User: The target is sulfite reductase from Thermodesulfobacteriota.

Target sequence: METVEYMGKTFSVDEDGFIDDFNNYCPEWLQWVKTVEGIDEINDEHMKLVVVLRDYYAKNGIAPMVRILSKTTGFKLKHIYELFPSGPGKGACKMAALPKPTGCV

Starting nanobody: QVQLQESGGGLVQAGGSLRLSCAASEHISASYSLGWFRQAPGKEREFVAAINLAYGTTYYADSVKGRFTISRDNAKRTQYLQMSSLKPEDTAVYYCAAGRSFSPNGRNPRPDYWGQGTQVTVSS

Co-folded model of the target and the binder:
């Protein structure tokens, strides 16, 4: 586990930059991943993805399949990549503080 | 159904401090804000403070800005209201609330869940 310090907060991350605890989600983590992902401004569409991902994971213990994420948000996959250049797994799930996806996301 | 349980209320002298806690019985949607309202005898319930779960943004009524601080512990599903520099006019029953639609800017709050309330009494 590696350590990231950002805006006065310290995060433990794996080798791919995923936070070690779903419950450590906070505004500083959100802004850190914004920086890593290269997002200019986080908008309501980014946050809709983050909210859906967090609620789904809290209920099910796994990240949703991309098809489910797309259906729930109404966003086509192309639009999700426009919002998160690294895609739904490495981008959106990371920002939502989900663990690294084990399947295809 | 989500249940909210307040604790930490009591009697304190003016100028003193109290910390209120509100624990949720289960996960609350990340689309929600968590907050506090209060009601003094013979008055309408009024907004005190809120925190948006997804953005982490905090909001305060003007009457408590600089004196009260809201915070959140996600692992315990608990929010806290740290009250400092308390005044007799802060005396009220304090209610924890959760909902999508409550806002400090005059929007009518429609919290989905309410706690049962905890009494705060500030003596002069």
């Amino acid at each position: 586990m590696e350590t990231v310090e950002y805006m006065g907060k310290t995060f433990s991350v794996d080798e791919d930059g995923f936070i070690d605890d779903f419950n450590n989600y906070c505004p500083e983590w959100l802004q850190w991943v914004k920086t890593v992902e290269g997002i200019d401004e986080i908008n309501d569409e980014h946050m809709k993805l983050v909210v859906v991902l967090r609620d789904y994971y809290a209920k099910n213990g796994i990240a949703p399949m991309v098809r489910i994420l797309s259906k729930t948000t109404g966003f086509k996959l192309k639009h999700i990549y426009e919002l998160f250049p690294s895609g739904p797994g490495k981008g959106a799930c990371k920002m939502a503080a989900l663990p690294k996806p084990t399947g295809c996301v | 159904q989500v249940q909210l349980q307040e604790s930490g209320g009591g009697l304190v002298q003016a100028g003193g401090s109290l910390r209120l806690s509100c624990a949720a019985s289960e996960h609350i949607s990340a689309s929600y804000s968590l907050g506090w309202f209060r009601q003094a005898p013979g008055k309408e319930r009024e907004f005190v403070a809120a925190i948006n779960l997804a953005y982490g943004t905090t909001y305060y009524a003007d009457s408590v800005k600089g004196r009260f601080t809201i915070s959140r512990d996600n692992a315990k599903r608990t929010q806290y209201l740290q009250m400092s520099s308390l005044k007799p006019e802060d005396t009220a029953v304090y209610y924890c609330a959760a909902g999508r639609s409550f806002s400090p800017n005059g929007r009518n709050p429609r919290p989905d869940y309410w706690g049962q309330g905890t009494q705060v009494t500030v003596s002069s």

Model: All structures and effects on binding here come from computed models of the complex, not from measurements.

User: The first step is A30R/S31I in CDR1. A30 rests on target V51 and hydrogen-bonds through its backbone to target D55, while S31 grazes V51. Is the variant predicted to bind more strongly or more weakly than the starting template?

Model: Far more weakly. No reliable binding pose emerges. Arginine may be too large for alanine's spot against target V51, though S31I could also contribute.

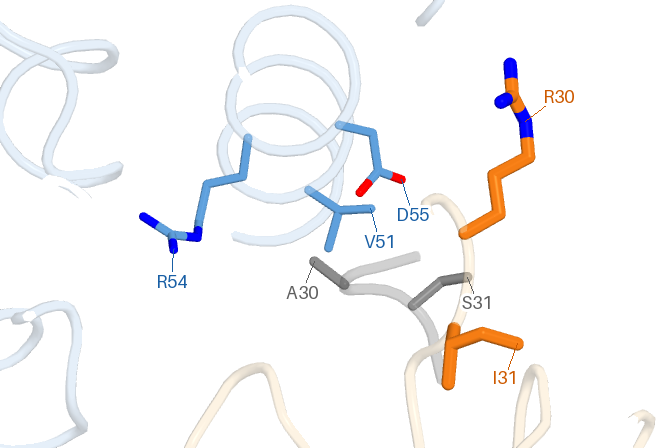
A30R/S31I overlaid on the template near target V51 and D55, with old side chains gray, new ones orange and target residues blue. These views use one predicted model apiece and draw its polar contacts as dashes; some don't hold up in repeat predictions, and the text doesn't count them.

User: Binder S29 hydrogen-bonds to target D55, and the backbone of A54, in CDR2, to target Y25. Would swapping the template for S29H/A54F improve predicted binding?

Model: No, it is a large setback. The models cannot place the variant with confidence. Both mutations enlarge small residues, which could push hydrogen-bonding partners apart.

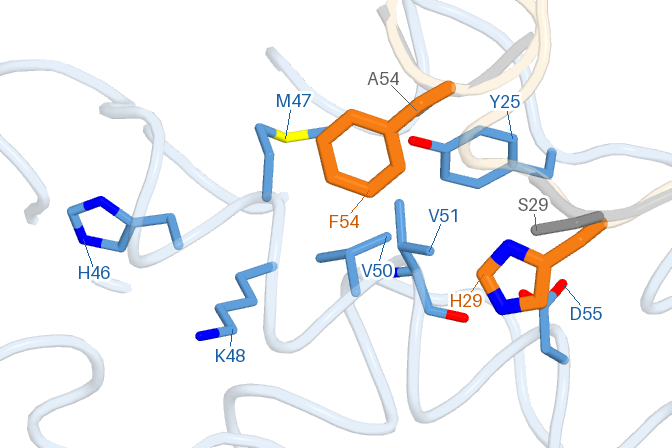
S29H/A54F overlaid near target Y25, M47, V51 and D55.

User: S29W/L53R/Y55G changes that serine and two CDR2 residues. L53 brushes target Y25, while Y55 hydrogen-bonds to target D44 and lies against M47. What is the expected affinity change?

Model: A large decrease, with no dependable pose. Glycine removes the ring that covers target M47, a plausible cost, but either bulky newcomer might interfere too.

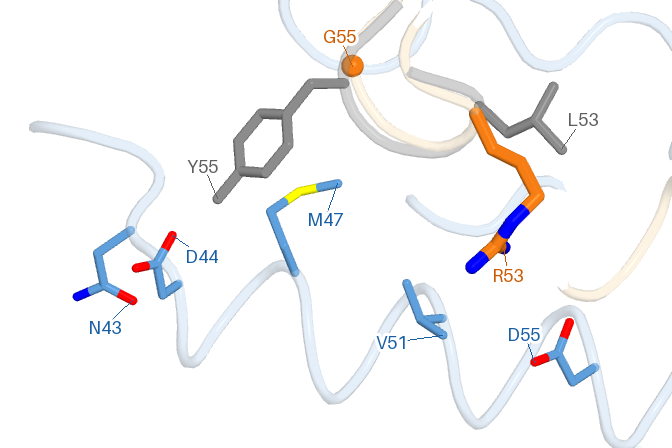
L53R and Y55G overlaid near target D44, M47 and V51.

User: Binder H27 hydrogen-bonds to target D55 and leans on target A58. Changing it along with both nearby serines gives H27W/S29R/S31F. Good or bad for predicted binding?

Model: Very bad. The binding geometry becomes uncertain. Arginine can pair with aspartate in principle, but three large side chains probably cannot reproduce the compact arrangement around target D55.

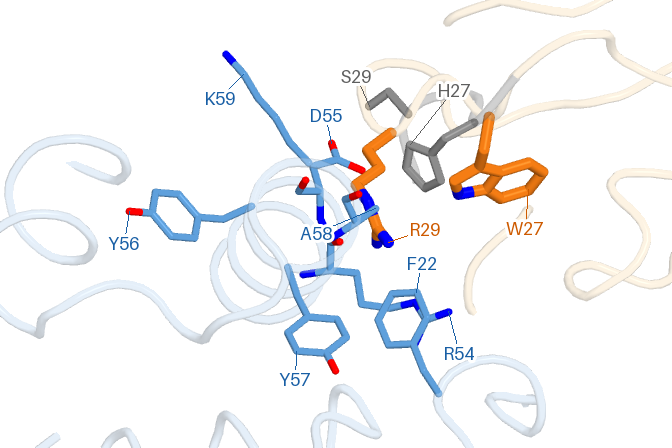
H27W and S29R overlaid near target D55 and A58.

User: S29G/S31T/A54R alters the residues meeting target D55, V51 and Y25, respectively. Is it predicted to help, hurt or be neutral?

Model: It hurts badly, leaving no credible pose. Glycine lacks serine's hydroxyl and loosens the backbone, while arginine may crowd CDR2 against the target.

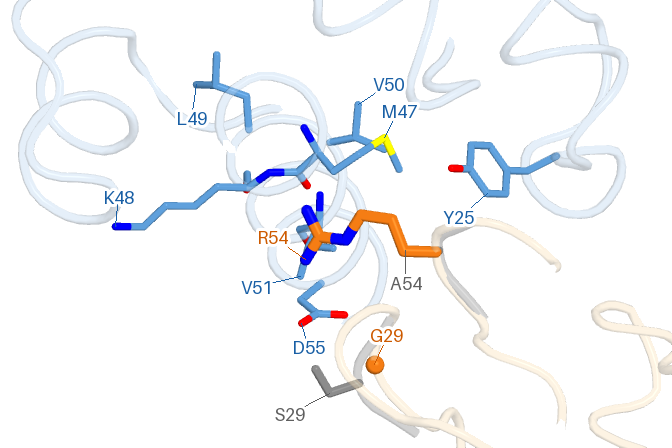
S29G and A54R overlaid near target Y25, V51 and D55.

User: S29H/Y55M replaces the side chains that hydrogen-bond to target D55 and D44. Which way does the modelled affinity move?

Model: Sharply downward, and the new contacts cannot be assigned. Methionine is hydrophobic but lacks tyrosine's flat ring, which may matter at target M47. S29H could equally be responsible.

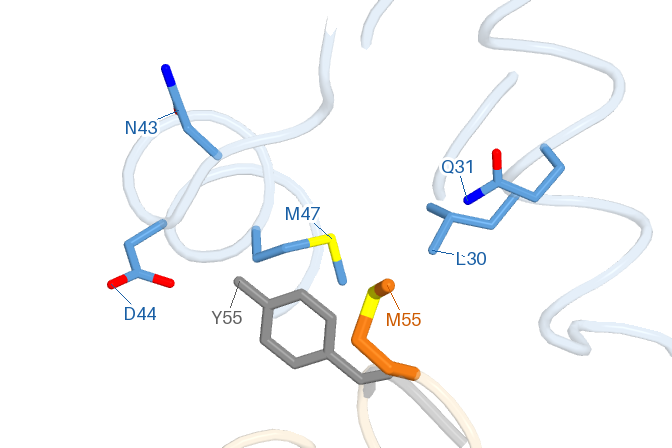
Y55M overlaid near target D44 and M47.

User: H27L/S29V/A54R replaces both side chains bonded to target D55, plus the alanine at target Y25. Should we expect a stronger or weaker binder than the template?

Model: A much weaker one, without a settled pose. Leucine and valine side chains cannot donate hydrogen bonds, so they likely suit the target's carboxylate poorly. A54R adds bulk as well.

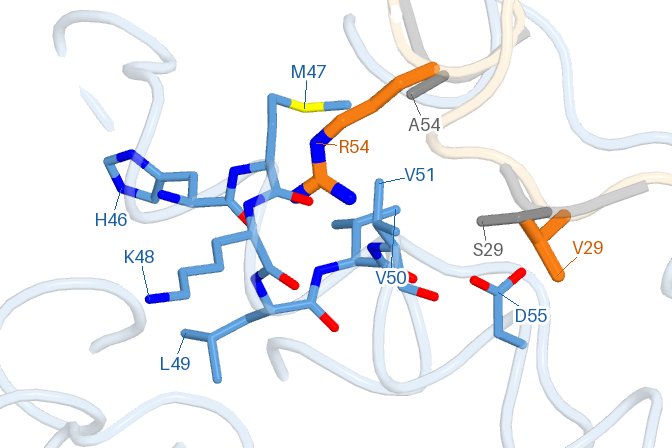
S29V and A54R overlaid near target M47, V51 and D55.

User: S101D/G106A changes two CDR3 residues that have no lasting contact with the target. Would adopting it improve predicted binding?

Model: Yes, it is an improvement, and it becomes the template. Neither new residue steadily touches the target, so contacts do not explain the gain. An effect on loop shape is possible.

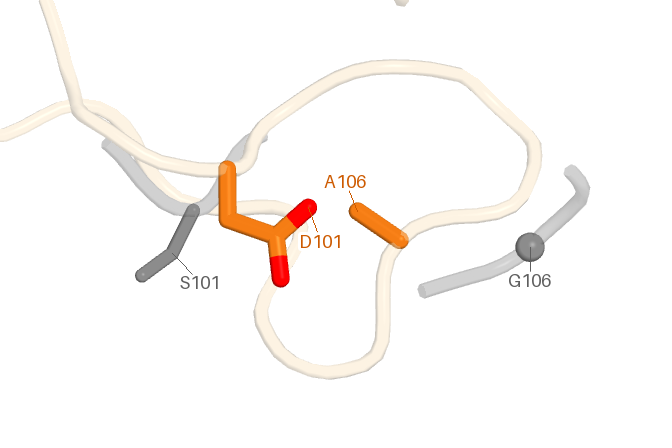
S101D/G106A, with no target residue near enough to show.

User: On this template, S29H/A30V/S31F changes the CDR1 stretch lying against target V51 and D55. What affinity change is expected?

Model: A steep decrease. No trustworthy complex is predicted. All three residues grow, again suggesting that this stretch has little spare room.

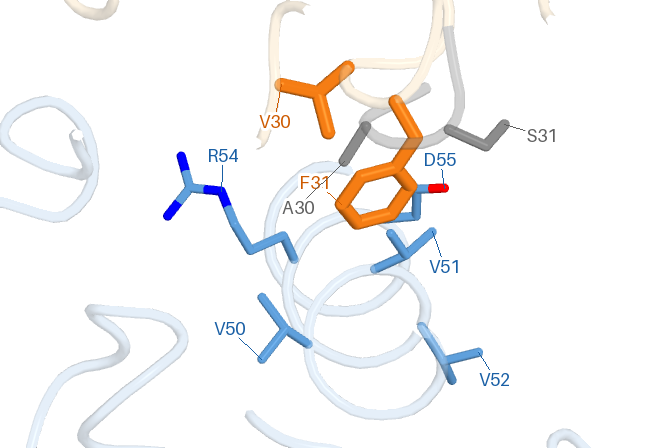
A30V and S31F overlaid near target V51, R54 and D55.

User: S29L/Y55F replaces the serine at target D55 and the tyrosine at target D44 and M47. Good or bad for modelled binding?

Model: Very bad, with the pose left unresolved. Phenylalanine keeps the ring, but both mutations remove a hydroxyl, so lost hydrogen bonding is a reasonable guess.

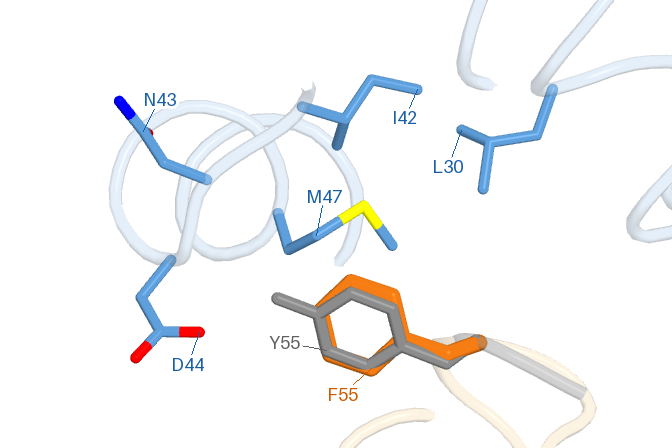
Y55F overlaid near target D44 and M47.

User: A30P/P111A changes the alanine whose backbone bonds to target D55, and a CDR3 proline without steady target contact. Does it help, hurt or make no difference in the predictions?

Model: It hurts greatly, and no clear placement remains. Proline has no backbone NH to donate and restricts the chain, so it may disrupt CDR1. P111A's share is unknown.

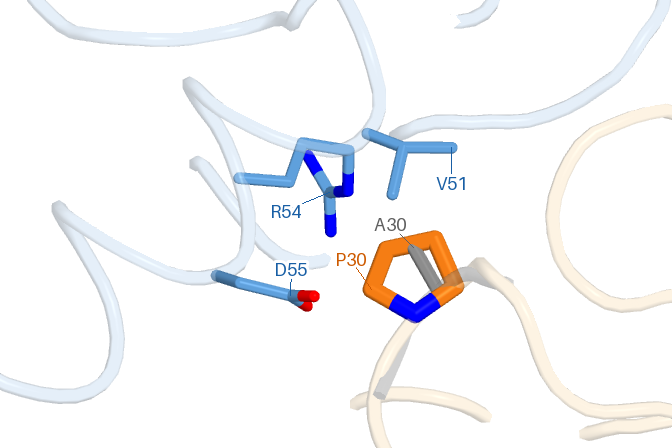
A30P overlaid near target V51, R54 and D55.

User: D101S/S103G alters two CDR3 residues, neither in regular contact with the target. In which direction does predicted affinity go?

Model: Far downward, with no convincing pose. Direct contacts offer no explanation. The starting design docks with S101, so the reversal is probably not the whole story, and glycine may make the loop too flexible.

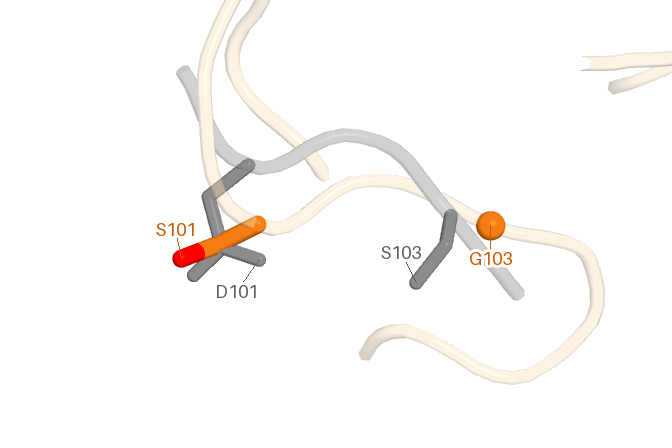
D101S/S103G, with no target residue within drawing range.

User: In N52S/G56P/P111A, only G56 in CDR2 skims the target, at P27. N52 and P111 make no consistent contact. Is the modelled binder stronger or weaker?

Model: Much weaker, and its position is uncertain. Proline might forbid a turn that glycine allows, although P111A also appears in an earlier setback.

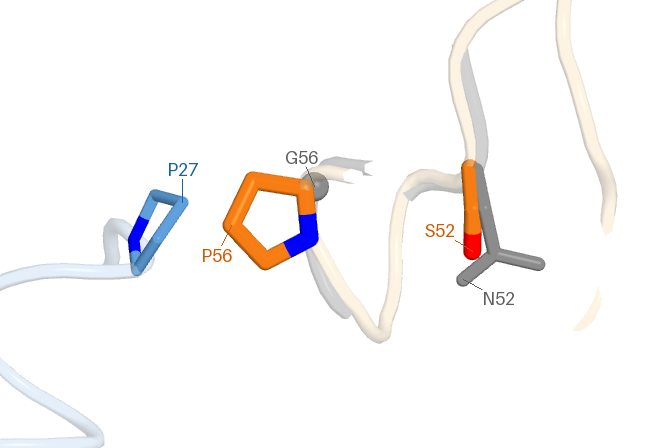
N52S and G56P overlaid near target P27.

User: A54Q/Y55F changes the CDR2 pair meeting target Y25, D44 and M47. Would it be a predicted improvement on the template?

Model: No, a major setback, with no reliable contacts to inspect. CDR1 is unchanged here, so this pair seems sensitive in itself, whether to glutamine's size or to the missing hydroxyl.

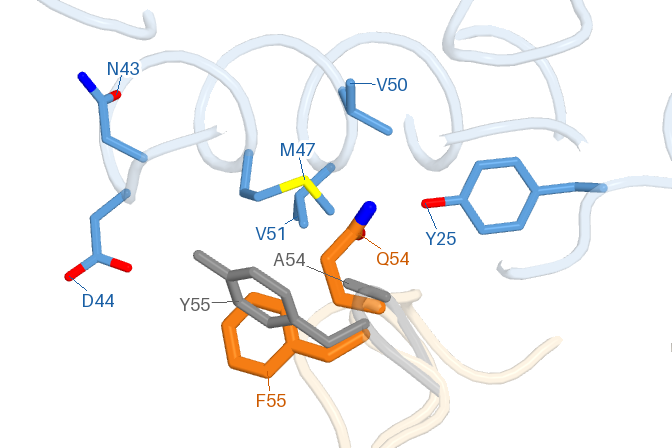
A54Q/Y55F overlaid near target Y25, D44 and M47.

User: G56M/P104S replaces the glycine skimming target P27 and a CDR3 proline with no persistent contact. What is the expected change in affinity?

Model: An increase, making this the template. M56 lies against target Y25, C26 and P27, although framework N74 loses its hydrogen bond to the backbone of target Y25. The added nonpolar packing likely outweighs that loss. S104 has no steady contact, but could contribute indirectly.

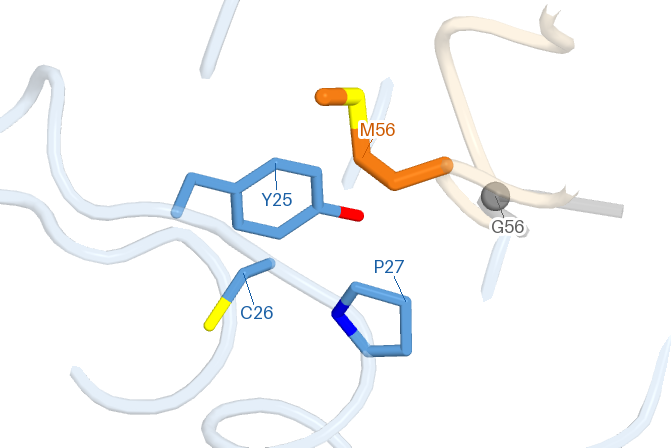
G56M beside target Y25, C26 and P27.

User: S31A/M56L/P109S changes that methionine, the serine grazing target V51, and a CDR3 proline lacking steady contact. Good or bad for predicted binding?

Model: Bad, so the template stays. L56 still meets target Y25, C26 and P27, A31 still grazes V51, and S109 gains no regular partner. Branched leucine may fit less well than flexible methionine, but the contacts do not show why the variant falls behind.

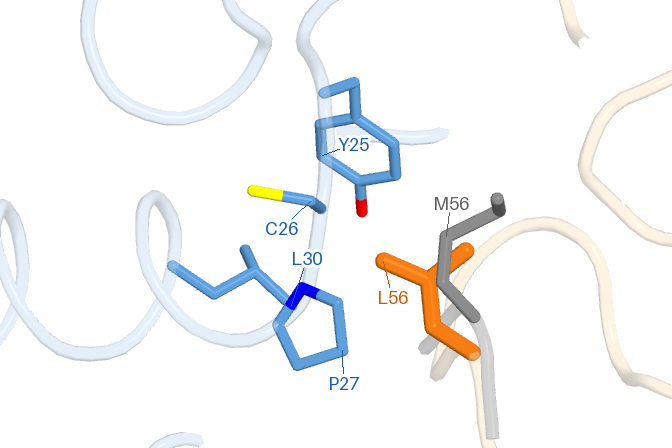
M56L beside target Y25, C26, P27 and L30.

User: S31A/L34V/P109S keeps M56, repeats two of those mutations, and changes L34, a CDR1 residue without stable target contact. Is it predicted to help, hurt or be neutral?

Model: It helps, and becomes the template. A31 only brushes target V51, and neither V34 nor S109 steadily touches the target, so contacts leave the gain unexplained. Comparison with the previous step suggests that keeping M56, gaining V34, or both make the difference.

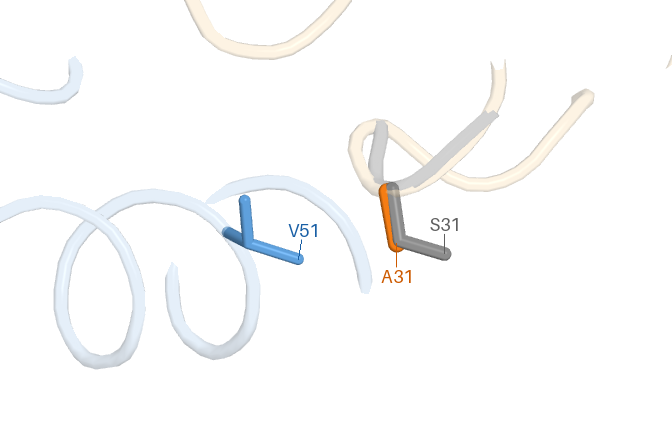
S31A beside target V51.

User: Which design is best overall, and what does this target want from a binder?

Model: The best carries S31A/L34V/G56M/S101D/P104S/G106A/P109S and is predicted to bind far better than the start.

Its sequence: QVQLQESGGGLVQAGGSLRLSCAASEHISAAYSVGWFRQAPGKEREFVAAINLAYMTTYYADSVKGRFTISRDNAKRTQYLQMSSLKPEDTAVYYCAAGRDFSSNARNSRPDYWGQGTQVTVSS

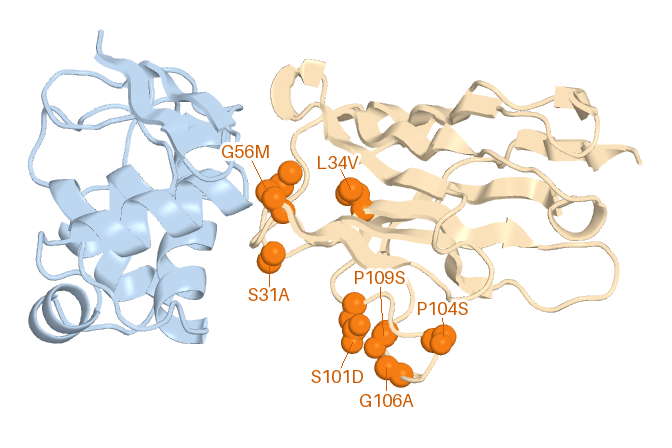
The whole final complex, with the target pale blue, the binder pale orange and side chains that differ from the start as orange spheres.

The predictions favor a compact CDR1 that supplies hydrogen bonds to target D55 from H27, S29 and the backbone of A30. H27 also rests on target A58, and the small A30 on target V51.

In CDR2, they favor a small residue at 54, whose backbone bonds to target Y25, tyrosine at 55 against target M47, and flexible, nonpolar methionine at 56 across target Y25, C26 and P27. The tyrosine's hydrogen bond to target D44 is absent from the final model, so it may be dispensable. Framework N74 and A75 both sit against target N23, with N74 hydrogen-bonding to its backbone.

The predictions disfavor variants that replace binder S29 or Y55, enlarge A30 or A54, or put proline at 30 or 56, though none of these mutations appears alone. The mutated CDR3 positions make no steady target contact, yet changes there move predicted binding both ways, so that loop deserves care too.